Student: A phenylalanine near the target's N-terminus has several binder side chains gathered around it. The target is single-stranded DNA-binding protein from Candidatus Saccharibacteria: MARGFSKAIITGNVVRDPELRATSGGTQVCSFSVAVNYNYVQNGEKKEQVSYINCSAWGKAGEVIAQYAKKGTGILVSGRLSQRAFEDKTGAKRSATEIVVEDFNFLGGASEGSSSRSFASSSNDESADIIPDDIPDEPIDLSEVPF

The starting design is an 88-residue minibinder: GPPPRLLTVDQMDRRLMRLMAEYRADATVVLPADEDGILTVTLPKPGGRRKRFVSDEPDAVMPERDFEAFERELERFMLEQIRLARAQ

Computed backbone of the complex, before any changes:
């Protein structure tokens, strides 16, 4: 018997000040992205690759993140992966993956030192309303991450 | 021998959050399950290997022994990230 689930846990730094918005139904959602650096050596040279991981936090989690996180804030995010298909401006089929936040911790880097401000948030089904105008240029696809 | 203790997704999540917060190294861990309930734990690096863990439990569990091996791999990965970030 097959059961589907997904969980992603990331650590990195918030890309820009998170934005809190309300859906048409009045539910609060915070959209933000996390920069995750990967350092490696290739041909004797140190190299760095950065992944930008889109996140959405609903309800109270979204309010707290929007209130306390800002550009550069260190953050740990744990949540489920949500993937949607879409067609870009050129007509090519694309997919976008984001983490729907279930738990998080601030790791410092912007205003406060690390704190264990974690709480669960699972109060919403309406992820289709979560994309504000200020989203980074392209969605980040977690399936690109090597293993 | 006795059957290995199994960890649930929530137990794995808690332990990974604690471990990853401790090192403050940038990292990504993904716990996908496929249609057969097989858990794949992925480390984000070029040329890295996927670690497959087979579970026949309905709640996407993993033997604790296998998860502990992954935790050690993740710790080594995060230490290397710190070392490389400090180089130069």
């Amino acid at each position: 018997m097959a059961r589907g689930f997904s969980k992603a846990i990331i650590t990195g730094n918030v890309v820009r000040d998170p934005e809190l918005r309300a859906t048409s139904g009045g539910t609060q959602v915070c959209s933000f992205s996390v920069a995750v650096n990967y350092n490696y050596v290739q041909n004797g040279e140190k190299k760095e690759q950065v992944s930008y991981i889109n996140c959405s936090a609903w309800g109270k989690a979204g309010e707290v993140i929007a209130q306390y996180a800002k550009k550069g804030t260190g953050i740990l995010v744990s949540g489920r992966l949500s993937q949607r298909a879409f067609e870009d401006k050129t007509g090519a089929k694309r997919s976008a993956t984001e983490i729907v936040v279930e738990d998080f911790n601030f790791l410092g880097g912007a205003s406060e030192g690390s704190s264990s401000r974690s709480f669960a948030s699972s109060s919403n089904d309406e992820s289709a309303d979560i994309i504000p105008d200020d989203i980074p240029d392209e969605p980040i696809d977690l399936s690109e991450v090597p293993f | 021998g006795p059957p290995p203790r199994l960890l649930t997704v929530d137990q794995m999540d808690r332990r990974l959050m604690r471990l990853m917060a401790e090192y403050r190294a940038d990292a990504t861990v993904v716990l996908p399950a496929d249609e057969d309930g097989i858990l794949t734990v992925t480390l984000p690096k070029p040329g890295g290997r996927r670690k497959r863990f087979v579970s026949d439990e309905p709640d996407a569990v993993m033997p604790e022994r296998d998860f502990e091996a992954f935790e050690r791999e993740l710790e080594r990965f995060m230490l290397e990230q710190i070392r490389l970030a400090r180089a130069q």

How do they fit together?

Tutor: The structures are models, so read every effect on binding as computed, not measured. That phenylalanine, target F5, meets binder V9, A33, L39 and A60. The binder's first strand pairs with the target strand running from K7 to T11, its first helix lies across the target's sheet, and its second helix reaches target Y38, N39 and Y40. Each variant is compared with the baseline, the best design so far.

Student: What does E75→R do in the binder's second helix?

Tutor: Predicted binding is much stronger, and R75 joins the baseline. Neither glutamate nor arginine keeps a steady contact with the target, though the binder shifts position. Reversing the charge may alter the helix's interactions or longer-range electrostatics, but direct contacts do not explain the gain.

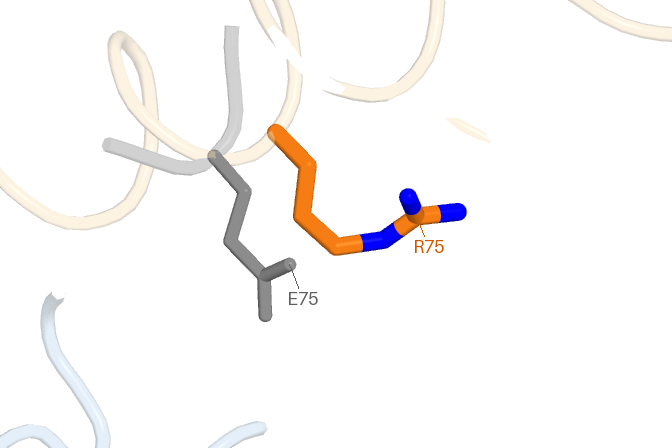
E75→R, with the old side chain gray and the new one orange; target residues, blue in close-ups, are too distant to appear here. Here and below, any dashes link polar atoms that lie close in one sampled model; the text counts only contacts that most of the models share.

Student: And A21→L, in the first helix?

Tutor: That gives a large predicted loss. Alanine only grazes target L76 and L107, while leucine rests against L76 and N105. The binder moves and picks up contacts with target F5 and N39 too. Perhaps the extra bulk displaces the helix; added contacts alone do not guarantee a better fit.

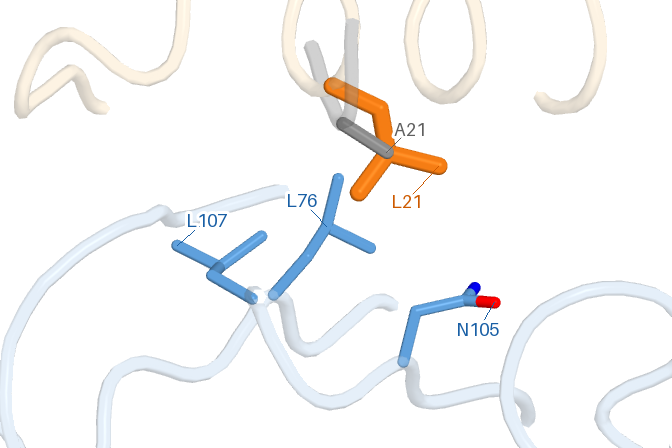
A21→L beside target L76, N105 and L107.

Student: What about its neighbor, E22→R?

Tutor: This variant is a far poorer predicted binder. Glutamate has no lasting target partner, and arginine merely brushes target P132 in a shifted pose, which leaves the loss unexplained. The same charge reversal as at position 75 has the opposite result, so extra positive charge is no general recipe.

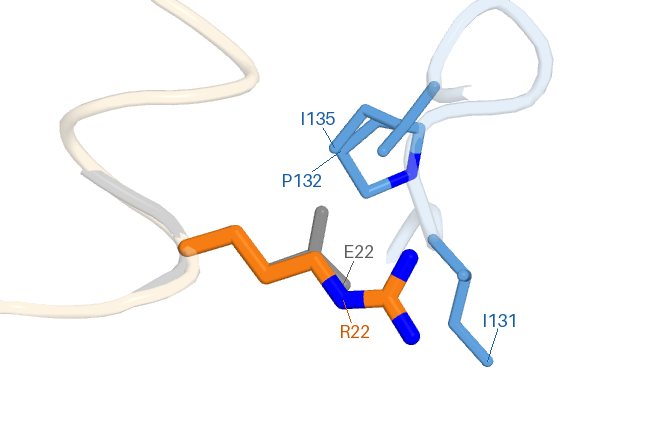
E22→R near target I131, P132 and I135, with the old binder superimposed on the new pose.

Student: How does T28→I fare in the first strand?

Tutor: It is predicted to be strongly deleterious. Threonine sits against target I10, within the paired stretch of strand. With isoleucine the binder cannot be placed reliably, so its contacts are unknown. Both side chains branch at the beta carbon, suggesting that threonine's hydroxyl or smaller size matters.

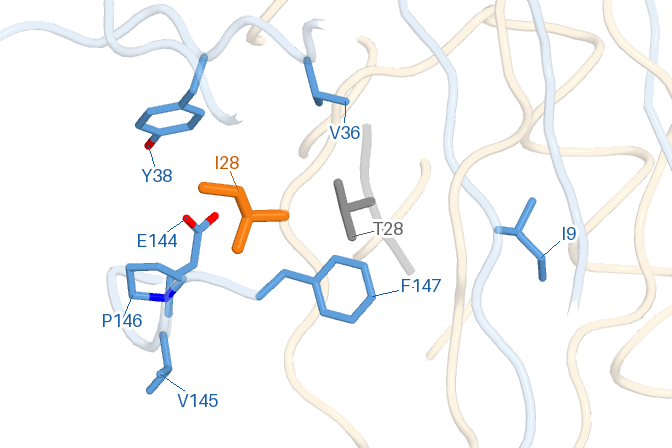
T28→I overlaid on the baseline pose, with target residues including I9, V36, Y38 and F147.

Student: What happens with R50→V, in the third strand?

Tutor: Predicted binding is much weaker. Arginine's glancing contact with target E144 disappears, and valine finds no steady partner. The binder resettles, adding contacts with target F5 and N39. Lost charge attraction could contribute, but such a faint contact is thin evidence.

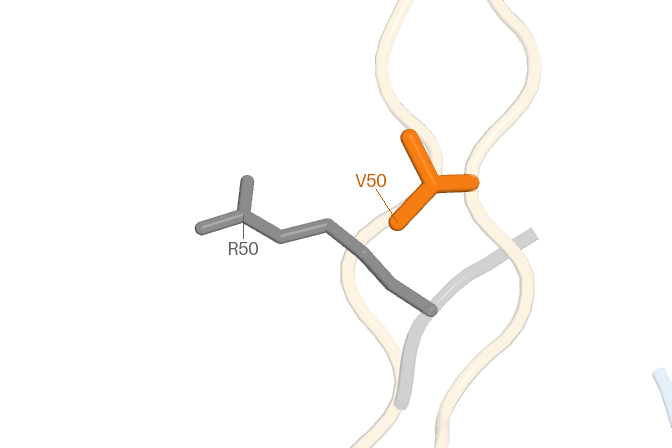
R50→V, with the old binder superimposed on the new pose and no target residue near enough to draw.

Student: And I82→A, in the second helix?

Tutor: A large predicted loss follows. The pose changes, yet neither residue holds on to the target. Isoleucine may support the binder's own packing in a way that little alanine cannot, though that is only an inference.

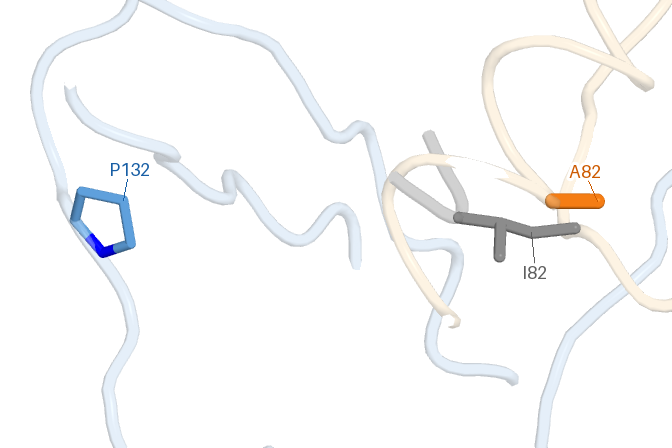
I82→A, shown with target P132.

Student: Back at binder position 28, what does T28→N do?

Tutor: It makes a much poorer predicted binder. Where threonine lies against target I10, asparagine yields no trustworthy arrangement. Since isoleucine also loses, neither polarity nor branching alone seems sufficient. The position may need threonine's combination of compact size, hydroxyl and strand-friendly shape.

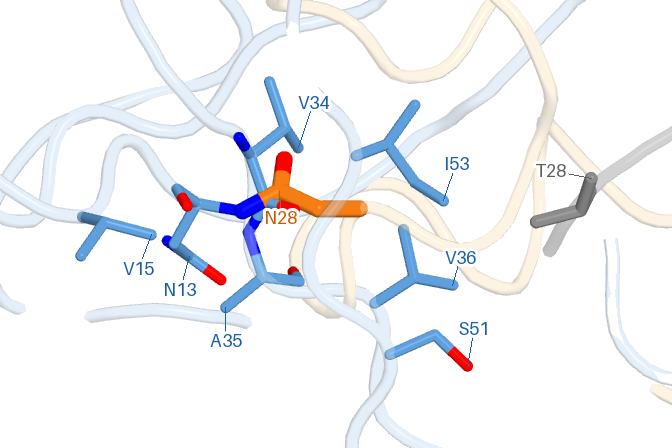
T28→N overlaid on the baseline pose, with target residues including N13, A35, V36 and I53.

Student: How about L79→D, in the second helix?

Tutor: Predicted binding weakens sharply. Leucine has no steady target contact, yet with aspartate the binder's placement becomes uncertain. Aspartate is charged and a poor helix former, so it may disturb the fold that presents the interface.

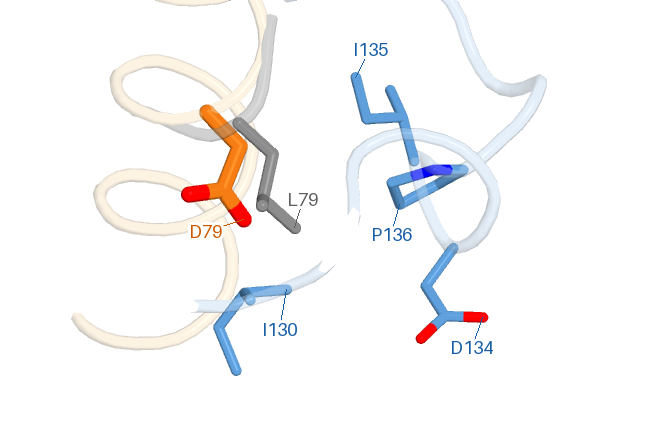
L79→D overlaid on the baseline pose, with target I130, D134, I135 and P136.

Student: What comes of P32→E, in the first strand?

Tutor: A predicted gain, so the baseline now carries E32 along with R75. Proline leans on target F5, whereas glutamate lies against S6 and hydrogen-bonds to it. As the pose adjusts, binder A33 settles on F5, D34 pairs backbones with target G4, and binder D59 forms a salt bridge with target R3. Proline restricts the backbone and lacks an amide hydrogen, so replacing it plausibly lets the strand pairing extend.

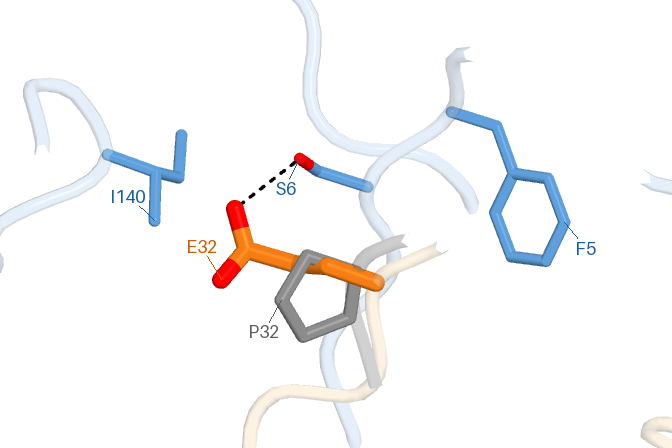
P32→E with target F5, S6 and I140, the old binder superimposed on the new pose.

Student: And L39→F, in the second strand?

Tutor: That is predicted to be neutral, and the baseline keeps leucine. Leucine hardly reaches target F5, while phenylalanine packs against it, with further contacts appearing at target I9, Q49 and F5. There seems to be room for an aromatic ring, but no net reward.

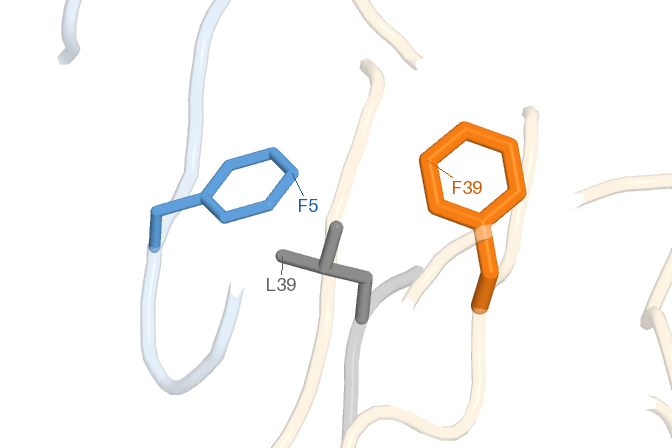
L39→F beside target F5.

Student: What about R24→G, in the loop after the first helix?

Tutor: Predicted binding is about the same, so R24 stays. Arginine lies along target L107 and hydrogen-bonds to its backbone, and glycine gives up both interactions. They may be worth little, or a more flexible loop may compensate.

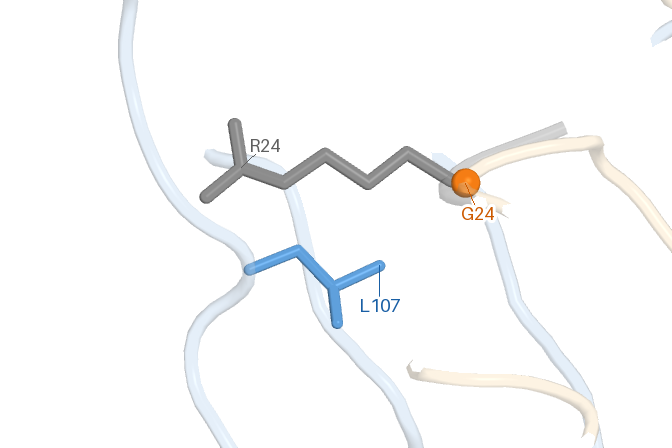
R24→G beside target L107.

Student: In that same loop, how does D26→Y do?

Tutor: There is no real predicted gain or loss, and the edit is not kept. Aspartate touches target V36 and N37, hydrogen-bonding to N37's backbone and side chain. Tyrosine spreads onto target G12 and N13 as well, but bonds to N13 instead. Broader packing may balance the lost bonds.

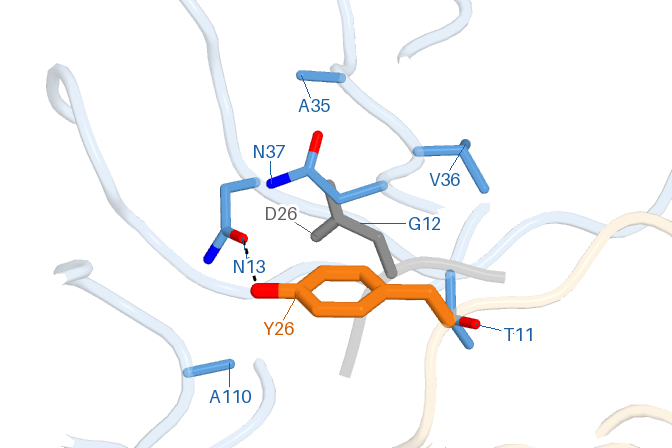
D26→Y among target residues including G12, N13, V36 and N37.

Student: And Q81→H, in the second helix?

Tutor: It is an equally good predicted binder, leaving the baseline as it is. Both residues nestle against target Y38 and N39 and hydrogen-bond to N39's backbone. Histidine adds a bond to that residue's side chain, but appears to do essentially the same job.

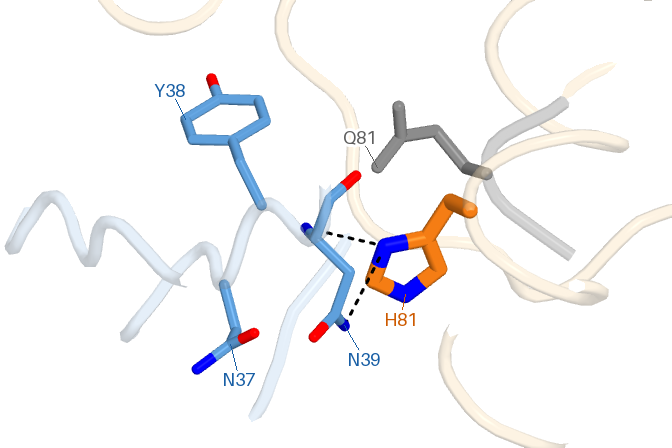
Q81→H with target N37, Y38 and N39.

Student: What does E73→V do, earlier in that helix?

Tutor: Predicted binding holds level, and E73 remains. Neither side chain engages the target steadily. Binder P46 gains a contact with target Q49, as it does in the neutral variants at positions 39, 26 and 81, so that contact probably adds little.

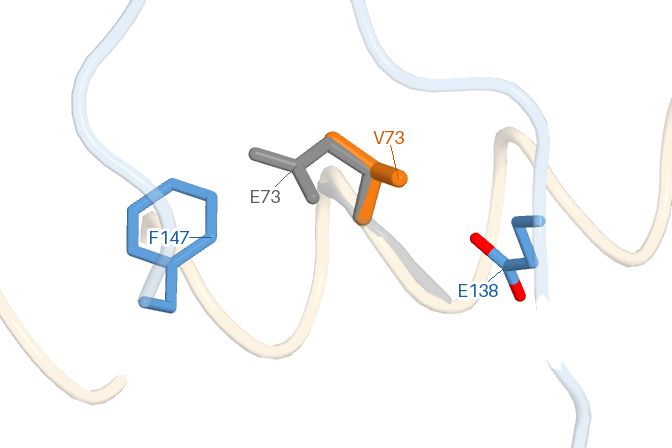
E73→V with target E138 and F147, the old binder superimposed on the new pose.

Student: How about V29→D, in the first strand?

Tutor: The predicted loss is large. Valine's backbone hydrogen-bonds to that of target I9, while the aspartate variant has no dependable pose. Aspartate suits strands poorly and is costly to bury, so it may undermine the pairing.

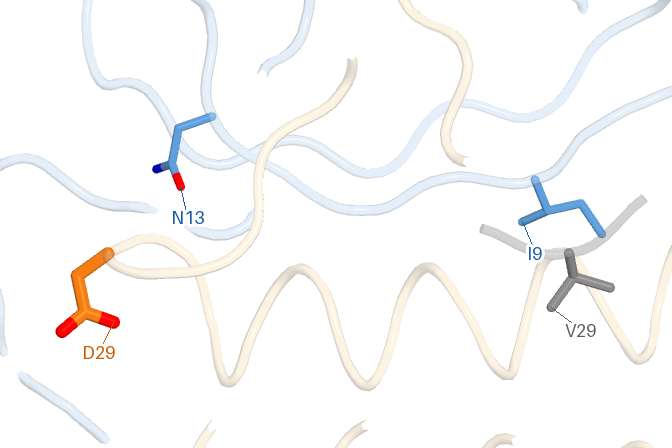
V29→D overlaid on the baseline pose, with target I9 and N13.

Student: And V29→T?

Tutor: This edit is predicted to be neutral, so valine stays. The backbone bond to target I9 survives a shift in pose. Threonine shares valine's beta-branched shape, which aspartate lacks, suggesting that an uncharged, strand-favoring residue matters more here than a purely hydrophobic one.

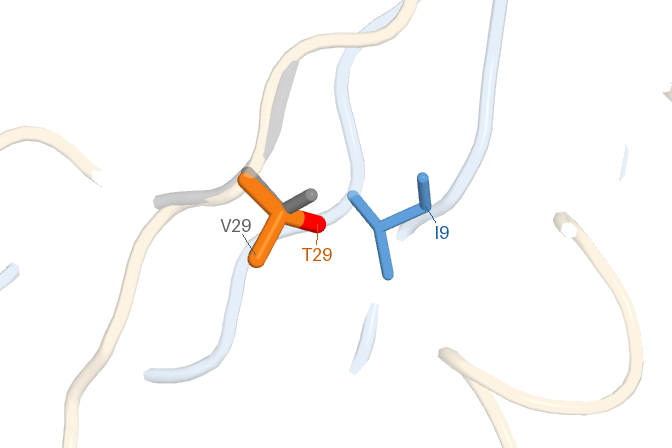
V29→T beside target I9.

Student: Which design is best overall?

Tutor: E75→R + P32→E, a far better predicted binder than the start, with a confidently modeled interface: GPPPRLLTVDQMDRRLMRLMAEYRADATVVLEADEDGILTVTLPKPGGRRKRFVSDEPDAVMPERDFEAFERELRRFMLEQIRLARAQ

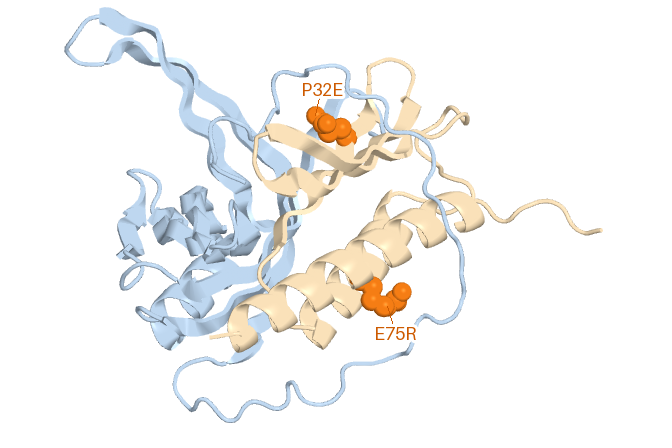
The final complex, target pale blue and binder pale orange, with the side chains from E75→R + P32→E as orange spheres.

Student: So what does this target want from a binder?

Tutor: The predictions favor a strand that pairs with the target from G4 to T11, using the backbones of binder A27, V29, L31, A33 and D34. They prefer threonine at 28, valine or threonine at 29, and glutamate over proline at 32.

Around that strand, binder V9, L16, M17 and M20 supply hydrophobic packing, D13 offers a negative charge to target K7, and binder F77 and L84 cover target Y38 to Y40, although no variant tests those side chains. Position 81 accepts glutamine or histidine as a hydrogen-bonding partner, and 24, 26, 39 and 73 tolerate the replacements tried.

The predictions also favor arginine at 75 and a small residue at 21. They argue against aspartate at 29 or 79, isoleucine or asparagine at 28, and treating binder E22, R50, L79 or I82 as free to change simply because they have little or no contact with the target.